The target is a universal stress protein from Anaerovibrio.

Target sequence: MCKILVPVDGSEESEKAIEQAVRLAKLEPGKLIFMYVVNIQQAAISVHLCQEIIDSLTEEGNRILGEIKESLPEGLECETVLDVGIPYEKIVDYAKDNATDLIVMGSRGLSLVEGILMGSVSRNVLEQAPCSVLIAK

Starting minibinder: MKKKLVFIVSYSEKAPSAGASLGDSREEYLLRIAKFLEKELREEGYKVEIVPEKTEKGRPYYRIIAER

Folding the sequences together gives this model.
Amino acid sequence: MCKILVPVDGSEESEKAIEQAVRLAKLEPGKLIFMYVVNIQQAAISVHLCQEIIDSLTEEGNRILGEIKESLPEGLECETVLDVGIPYEKIVDYAKDNATDLIVMGSRGLSLVEGILMGSVSRNVLEQAPCSVLIAK
Amino acid sequence: MKKKLVFIVSYSEKAPSAGASLGDSREEYLLRIAKFLEKELREEGYKVEIVPEKTEKGRPYYRIIAER
Repeated sequence: MCKILVPVDGSEESEKAIEQAVRLAKLEPGKLIFMYVVNIQQAAISVHLCQEIIDSLTEEGNRILGEIKESLPEGLECETVLDVGIPYEKIVDYAKDNATDLIVMGSRGLSLVEGILMGSVSRNVLEQAPCSVLIAK
Repeated sequence: MKKKLVFIVSYSEKAPSAGASLGDSREEYLLRIAKFLEKELREEGYKVEIVPEKTEKGRPYYRIIAER
């Protein structure tokens, strides 16, 4: 069974990634795993990190994951995962721990990598993932 | 208005050694992904190009460009 990990954040770029993952789910019998990471890297920039902020972001993440699950074509096997931490680190760790076959994610940013403008999350995932990565723009 | 989609499909620069059988399997997997997306997008009316490319260190990857 092919496991496709799809990191999402509610952005237009992540919606493009979802579209490609849905297409790729037809390639082989497989499972889509939609993953939302509550990003705490802003805590390293901000003076304060509080549980109320994490709880609010967790609720938003669960809402986004629920909307994706409701919007999928019928018959697709999927699950959702929410984690808290540094996004690229949690994505890579999940892929390692769960024998992920492909990561499909969006990218937005100002750094040109392999002919595509990428943000820090997608660049780090591409550099460190234990599997193949599709970056959608 | 035209719609343009650009993807890359690649594997990590820090993935386990390419000398293992997994390295060969991963490149074949990349091409299979690219070809499948090409087929699906053409059925949706896109003109699709698969461009084989290499990183500076010679690692192969594919860029997929689709327009309609």

Every structure and outcome here comes from computer prediction, with nothing measured in a lab.

Which direction does predicted binding move with methionine in place of the binder's Phe36, a helix residue resting against the target's Leu24, Lys26 and Leu27? Downward, and the complex can no longer be modelled reliably. A flexible chain may cover this greasy patch less well than a flat ring.

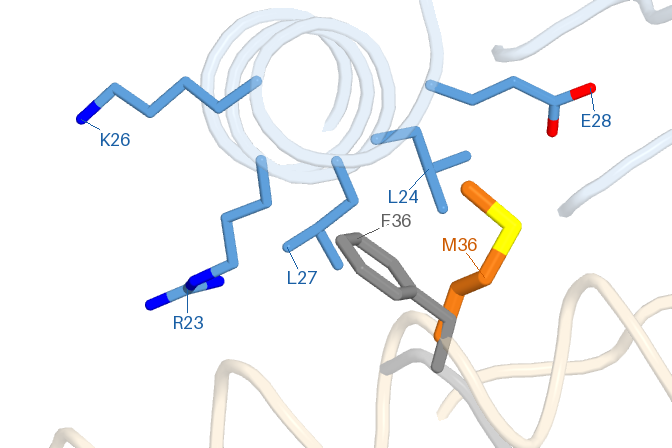
Methionine replacing Phe36 near the target's Leu24, Lys26 and Leu27, with the old side chain gray, the new one orange and target residues blue. In every panel, a dashed line is a polar contact in that particular model; the description keeps to bonds found in a majority of the models.

If the binder carried isoleucine in place of Leu37, which touches the target's Arg23 and Leu24, and asparagine in place of Arg63, which hydrogen-bonds to the backbone of the target's Gly115, would predicted binding get stronger? No, it would weaken sharply. No dependable arrangement emerges. Isoleucine's early branch may suit the helix poorly, or asparagine may be too short.

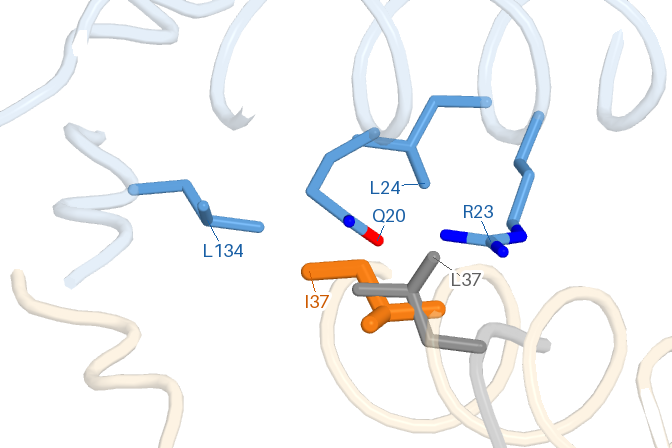
Isoleucine replacing Leu37, overlaid on the earlier pose near the target's Arg23 and Leu24.

Is the target expected to be bound less tightly with glutamate in place of Val6, a first-strand residue whose backbone pairs with the target's Lys137? No, more tightly, and this becomes the best design so far. The backbone bond persists, although the binder's Ser12 loses some contact with the target's Ala129. An acid beside a lysine plausibly adds attraction.

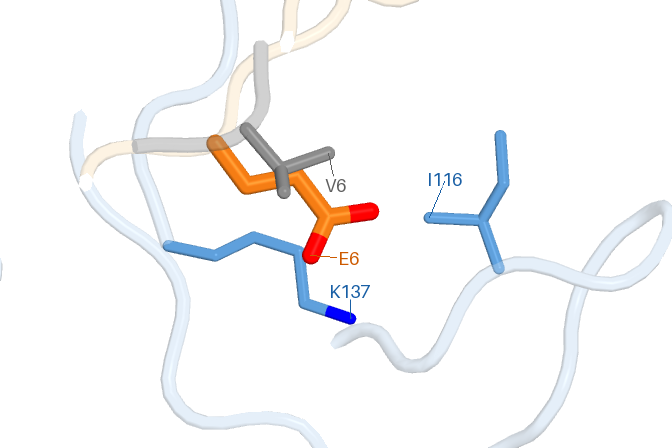
Glutamate replacing Val6 near the target's Ile116 and Lys137.

Where does predicted binding go with lysine in place of Glu53, which has no lasting target contact, and tryptophan in place of Tyr61, which hydrogen-bonds to the backbone of the target's Glu114? It stays about flat, so neither is kept. Lysine grazes Glu114 and tryptophan leans on it, perhaps making up for the lost bond.

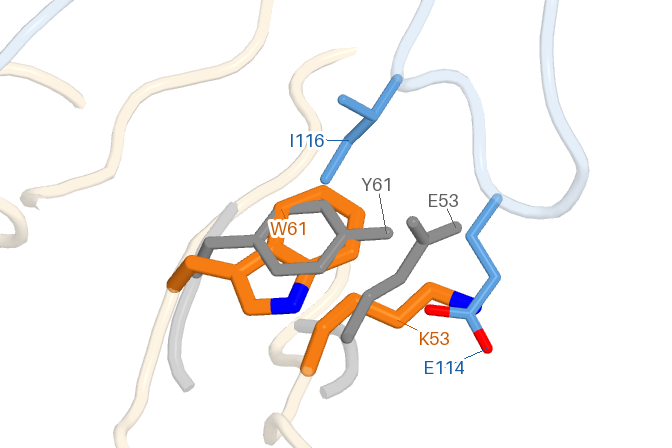
Lysine replacing Glu53 and tryptophan replacing Tyr61 near the target's Glu114 and Ile116.

Would predicted binding strengthen with histidine in place of Leu37 and methionine in place of Leu41, where both leucines touch the target's Arg23 and the first also meets its Leu24? No, it would fall steeply. The binder's placement becomes uncertain. Polar histidine may suit this oily contact badly, though methionine could share the blame.

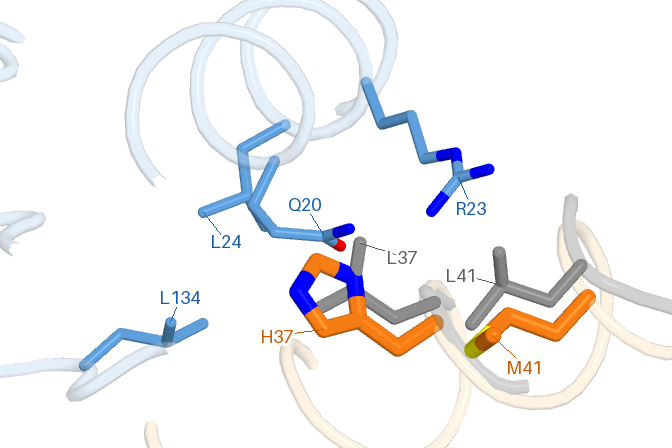
Histidine replacing Leu37 and methionine replacing Leu41 near the target's Arg23 and Leu24.

Does the modelled grip loosen with phenylalanine in place of Leu5, which brushes the target's Gln20 and Arg23, and threonine in place of Ile33, which nestles against its Leu24 and Leu102? Yes, greatly, leaving no trustworthy complex. Threonine may offer the two leucines too little nonpolar surface, or the new ring may crowd the strand.

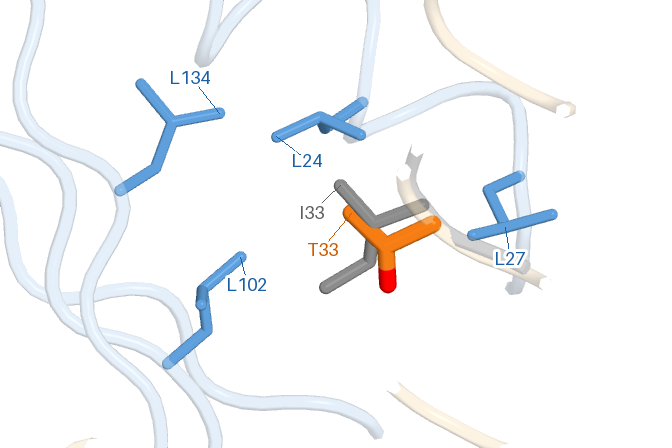
Threonine replacing Ile33, overlaid on the earlier pose near the target's Leu24 and Leu102.

Which way does predicted binding move with isoleucine in place of Leu22, a loop residue touching the target's Glu28, and methionine in place of Glu40, which forms a salt bridge with its Lys26? Far downward, with no settled binding position. Uncharged methionine cannot keep the bridge, a likely cost, but the loop substitution may also matter.

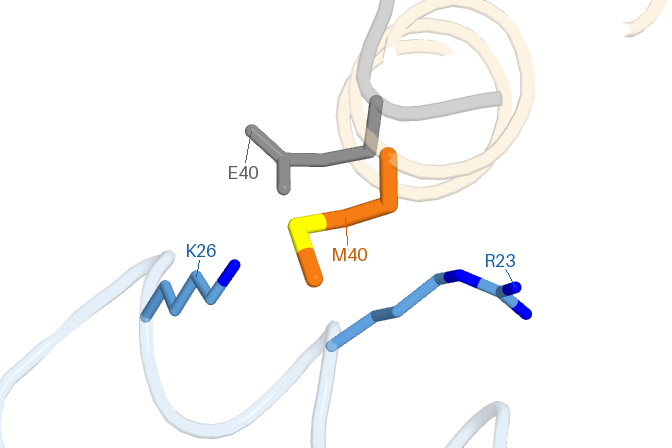
Methionine replacing Glu40, overlaid on the earlier pose near the target's Arg23 and Lys26.

Ser12 touches the target's Glu127 and hydrogen-bonds to the backbone of its Ala129, while Tyr29 lies against the target's Ser132. If the binder carried methionine in place of Ser12 and serine in place of Tyr29, would predicted binding improve? No, it would be much weaker. The docking becomes unreliable. One substitution removes a hydrogen-bonding hydroxyl and the other a broad ring, and either could be responsible.

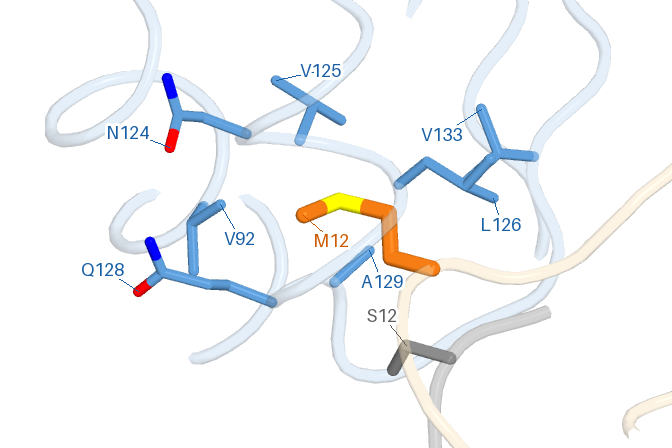
Methionine replacing Ser12, overlaid on the earlier pose near the target's Leu126, Gln128 and Ala129.

Is a looser hold predicted with arginine in place of Lys14, a loop residue skimming the target's Glu127, Gln128 and Ala129? Yes, a looser one. Arginine settles against Gln128, but the binder's Val9 loses the target's Leu134. The bulkier tip may nudge the strand out of position.

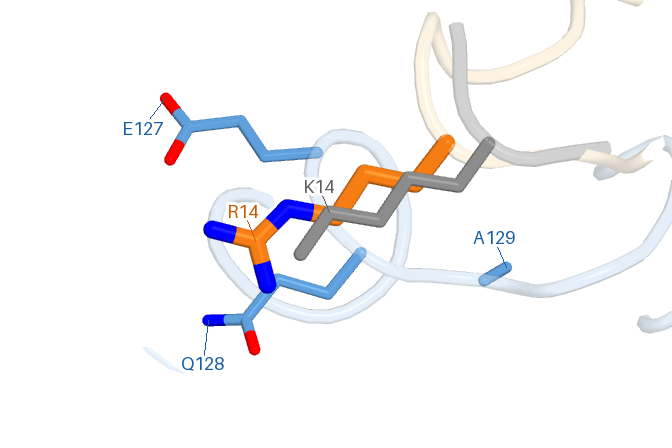
Arginine replacing Lys14 near the target's Glu127, Gln128 and Ala129.

Which direction does predicted binding take with lysine in place of Ser17, which has no regular target partner, and valine in place of Leu22, which touches the target's Glu28? Upward, and both join Glu6 in the best design so far. Neither new loop residue holds a lasting contact, so the contacts leave the gain unexplained.

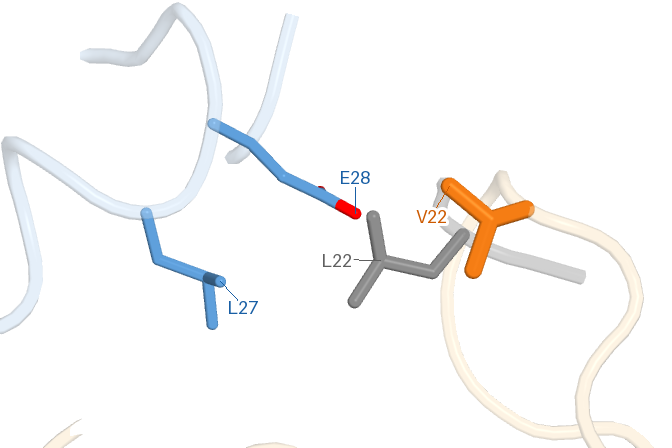
Valine replacing Leu22 near the target's Leu27 and Glu28.

Ile8 sits against the target's Ile116 and Ile135, pairing backbones with the latter. Would predicted binding rise with valine in place of Ile8 and isoleucine in place of Tyr29, the neighbour of the target's Ser132? No, it would drop heavily, and no convincing complex forms. Both side chains shrink, possibly leaving gaps.

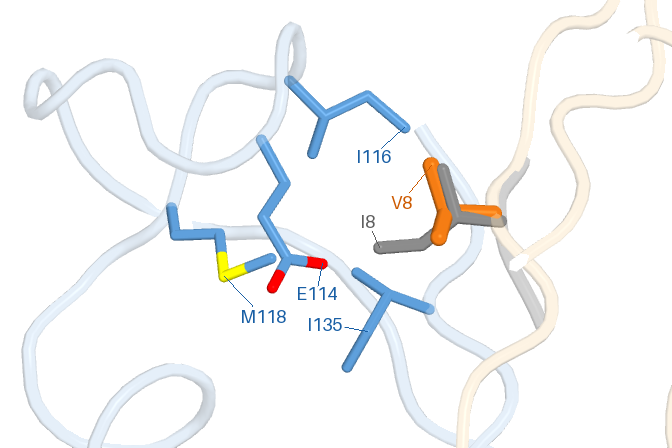
Valine replacing Ile8, overlaid on the earlier pose near the target's Ile116 and Ile135.

Ser12 now hydrogen-bonds to the target backbone at Glu127 and Ala129, and Arg59 forms a salt bridge with the target's Glu114. Is binding expected to slacken with threonine in place of Ser12 and tyrosine in place of Arg59? Yes, by a lot. Threonine keeps only the Ala129 bond, tyrosine finds no partner, and the binder's Tyr61 loses some contact with Glu114. Both a crowded loop and the missing charge could contribute.

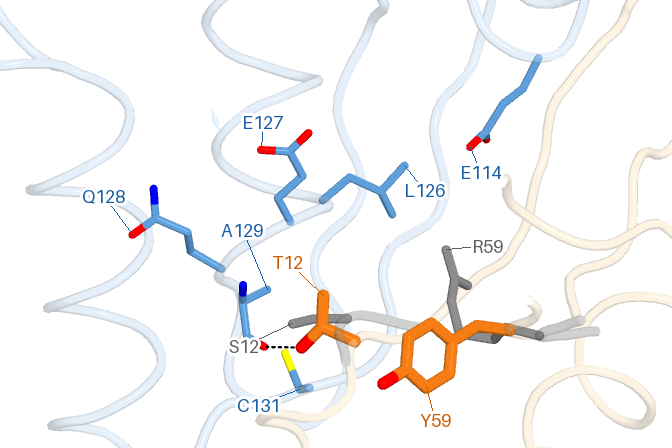
Threonine replacing Ser12 and tyrosine replacing Arg59 near the target's Glu114, Glu127 and Ala129.

Where does predicted binding head with asparagine in place of Tyr61, which both leans on the target's Glu114 and bonds to its backbone? Downward. Asparagine makes no lasting contact, the binder's Glu6 loses a salt bridge to the target's Lys137, and the binder's Ile8 slips off both target isoleucines. Since tryptophan was tolerated in an earlier trial, a large ring probably braces this region.

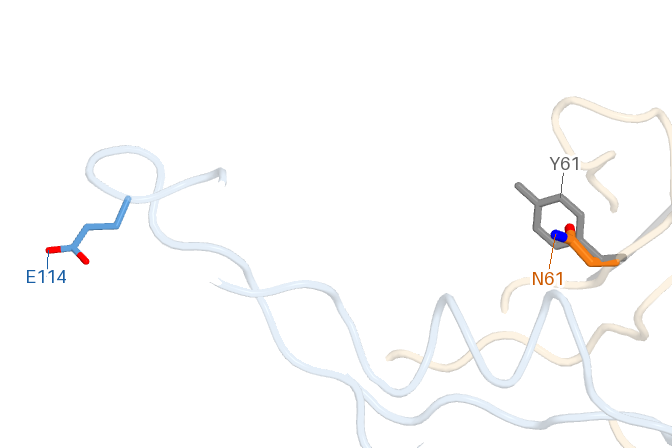
Asparagine replacing Tyr61 near the target's Glu114.

If the binder carried glutamate in place of Leu5, which grazes the target's Gln20 and Arg23, and leucine in place of Phe7, which touches its Gln20, Leu134 and Ala136, would predicted binding get stronger? Yes, much stronger, making this the best design so far. Leu7 keeps Gln20 and Ala136, while Glu5 sits near the target's like-charged Glu19. The binder's Ala18 gains hydrogen bonds to the target's Ser132, and its Ala20 meets the target's Ala99, although some contacts, including the Glu6 salt bridge, disappear. The pair may let the binder reseat and bring its loop in, but neither is tested alone.

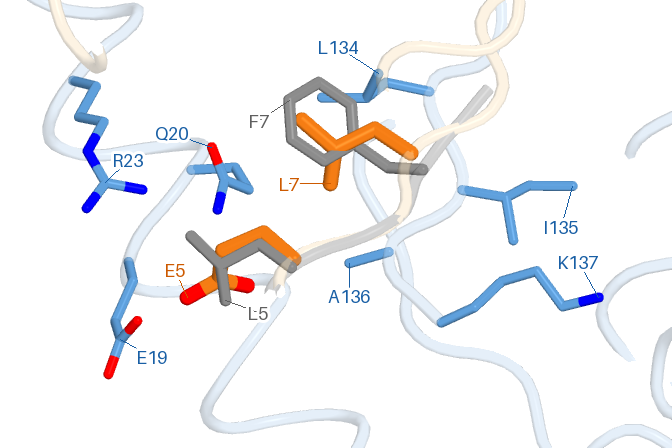
Glutamate replacing Leu5 and leucine replacing Phe7 near the target's Glu19, Gln20 and Ala136.

Is the target predicted to be held less tightly with isoleucine in place of Pro16, which rests on the target's Pro130, and lysine in place of Gly19, which brushes its Thr100, Asp101 and Cys131? Yes, less tightly. Neither newcomer engages the target, and the binder's Ala18 and Ala20 lose their recent contacts. Proline's rigidity or glycine's freedom may shape this loop.

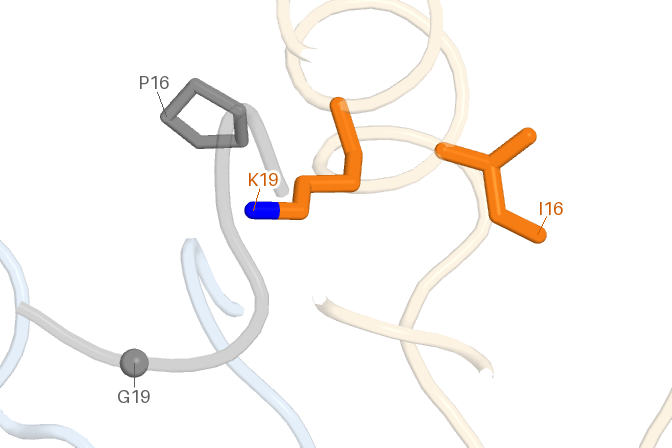
Isoleucine replacing Pro16 and lysine replacing Gly19, with the old binder overlaid on the new pose and no target residue near enough to draw.

Ser12 here bonds to the backbone of the target's Glu127, which Lys14 just reaches. Which way does predicted binding shift with glutamate in place of Ser12 and glutamine in place of Lys14? Steeply downward. Glutamine takes over the backbone bond, but the binder's Ala18 and Ala20 again lose contacts. Adding an acid and removing a base beside Glu127 may repel the loop.

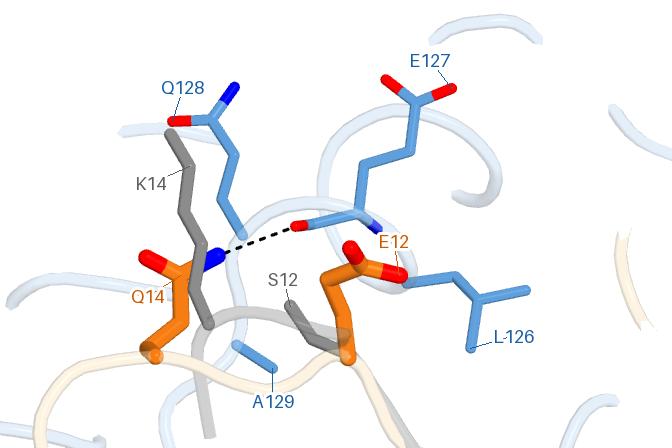
Glutamate replacing Ser12 and glutamine replacing Lys14 near the target's Glu127 and Gln128.

Would predicted binding tighten with asparagine in place of Val22, which now lies against the target's Asp101? No, it would weaken. Asparagine hydrogen-bonds to the target's Glu28, while the binder's Ala15 and Pro16 leave the target's Pro130. The new bond seems to draw the loop away from a better position.

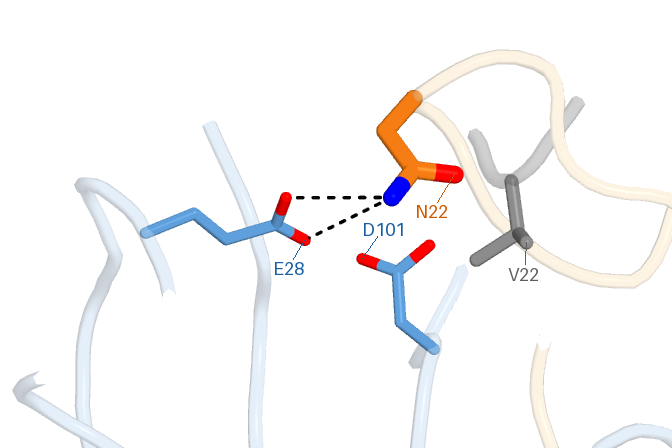
Asparagine replacing Val22 near the target's Glu28 and Asp101.

Does the modelled hold weaken with arginine in place of Pro16, the partner of the target's Pro130, and methionine in place of Phe36, which covers the target's Leu24, Lys26 and Leu27? Yes, it weakens. Arginine finds no partner, methionine trades Lys26 for the target's Glu28, and the binder's Ala18 and Ala20 lose contacts. Methionine alone already fared worse, though losing proline may also unsettle the loop.

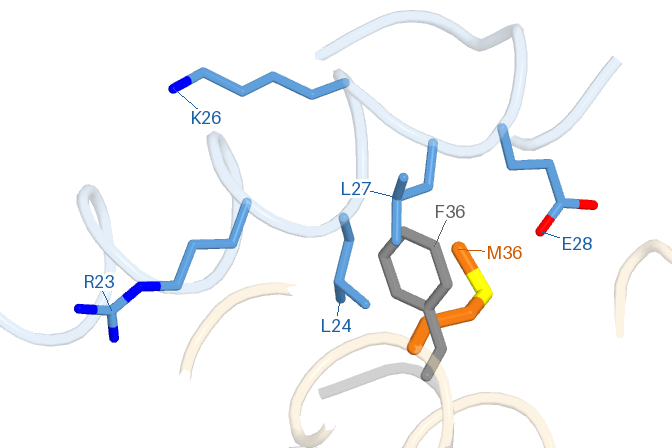
Methionine replacing Phe36 near the target's Leu24, Lys26, Leu27 and Glu28.

The best design overall carries Glu5, Glu6, Leu7, Lys17 and Val22. It is predicted to bind far better than the starting binder, with a confidently modelled interface.

Final sequence: MKKKEELIVSYSEKAPKAGASVGDSREEYLLRIAKFLEKELREEGYKVEIVPEKTEKGRPYYRIIAER

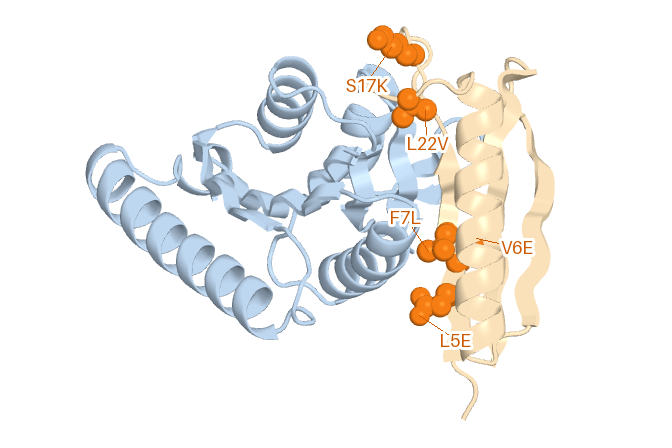
The final complex, with the target pale blue, the binder pale orange and side chains that differ from the start as orange spheres.

The predictions favor a binder strand whose positions 6, 8 and 10 pair backbones with the target's Lys137, Ile135 and Val133, with an acid at 6 and nonpolar residues at 7 to 9. On the binder's helix, they favor keeping Tyr29 against the target's Ser132 and hydrophobic Ile33, Phe36, Leu37 and Leu41 over the target's Arg23, Leu24, Leu27 and Leu102. Charges line the edges: binder Arg32, Glu40, Glu44 and Arg59 meet target Glu28, Lys26, Arg23 and Glu114, respectively.

The favored binder also has a large aromatic at 61 and a close-fitting loop, with small Ser12, Pro16, Gly19 and nonpolar Val22. The predictions argue against bulkier residues at 12 or 14, polar ones in the helix's greasy patch, and trading away salt bridges on that helix or at 59. Many of these preferences rest on paired substitutions, so the clearest evidence concerns positions 6, 14, 22, 36 and 61, each changed alone.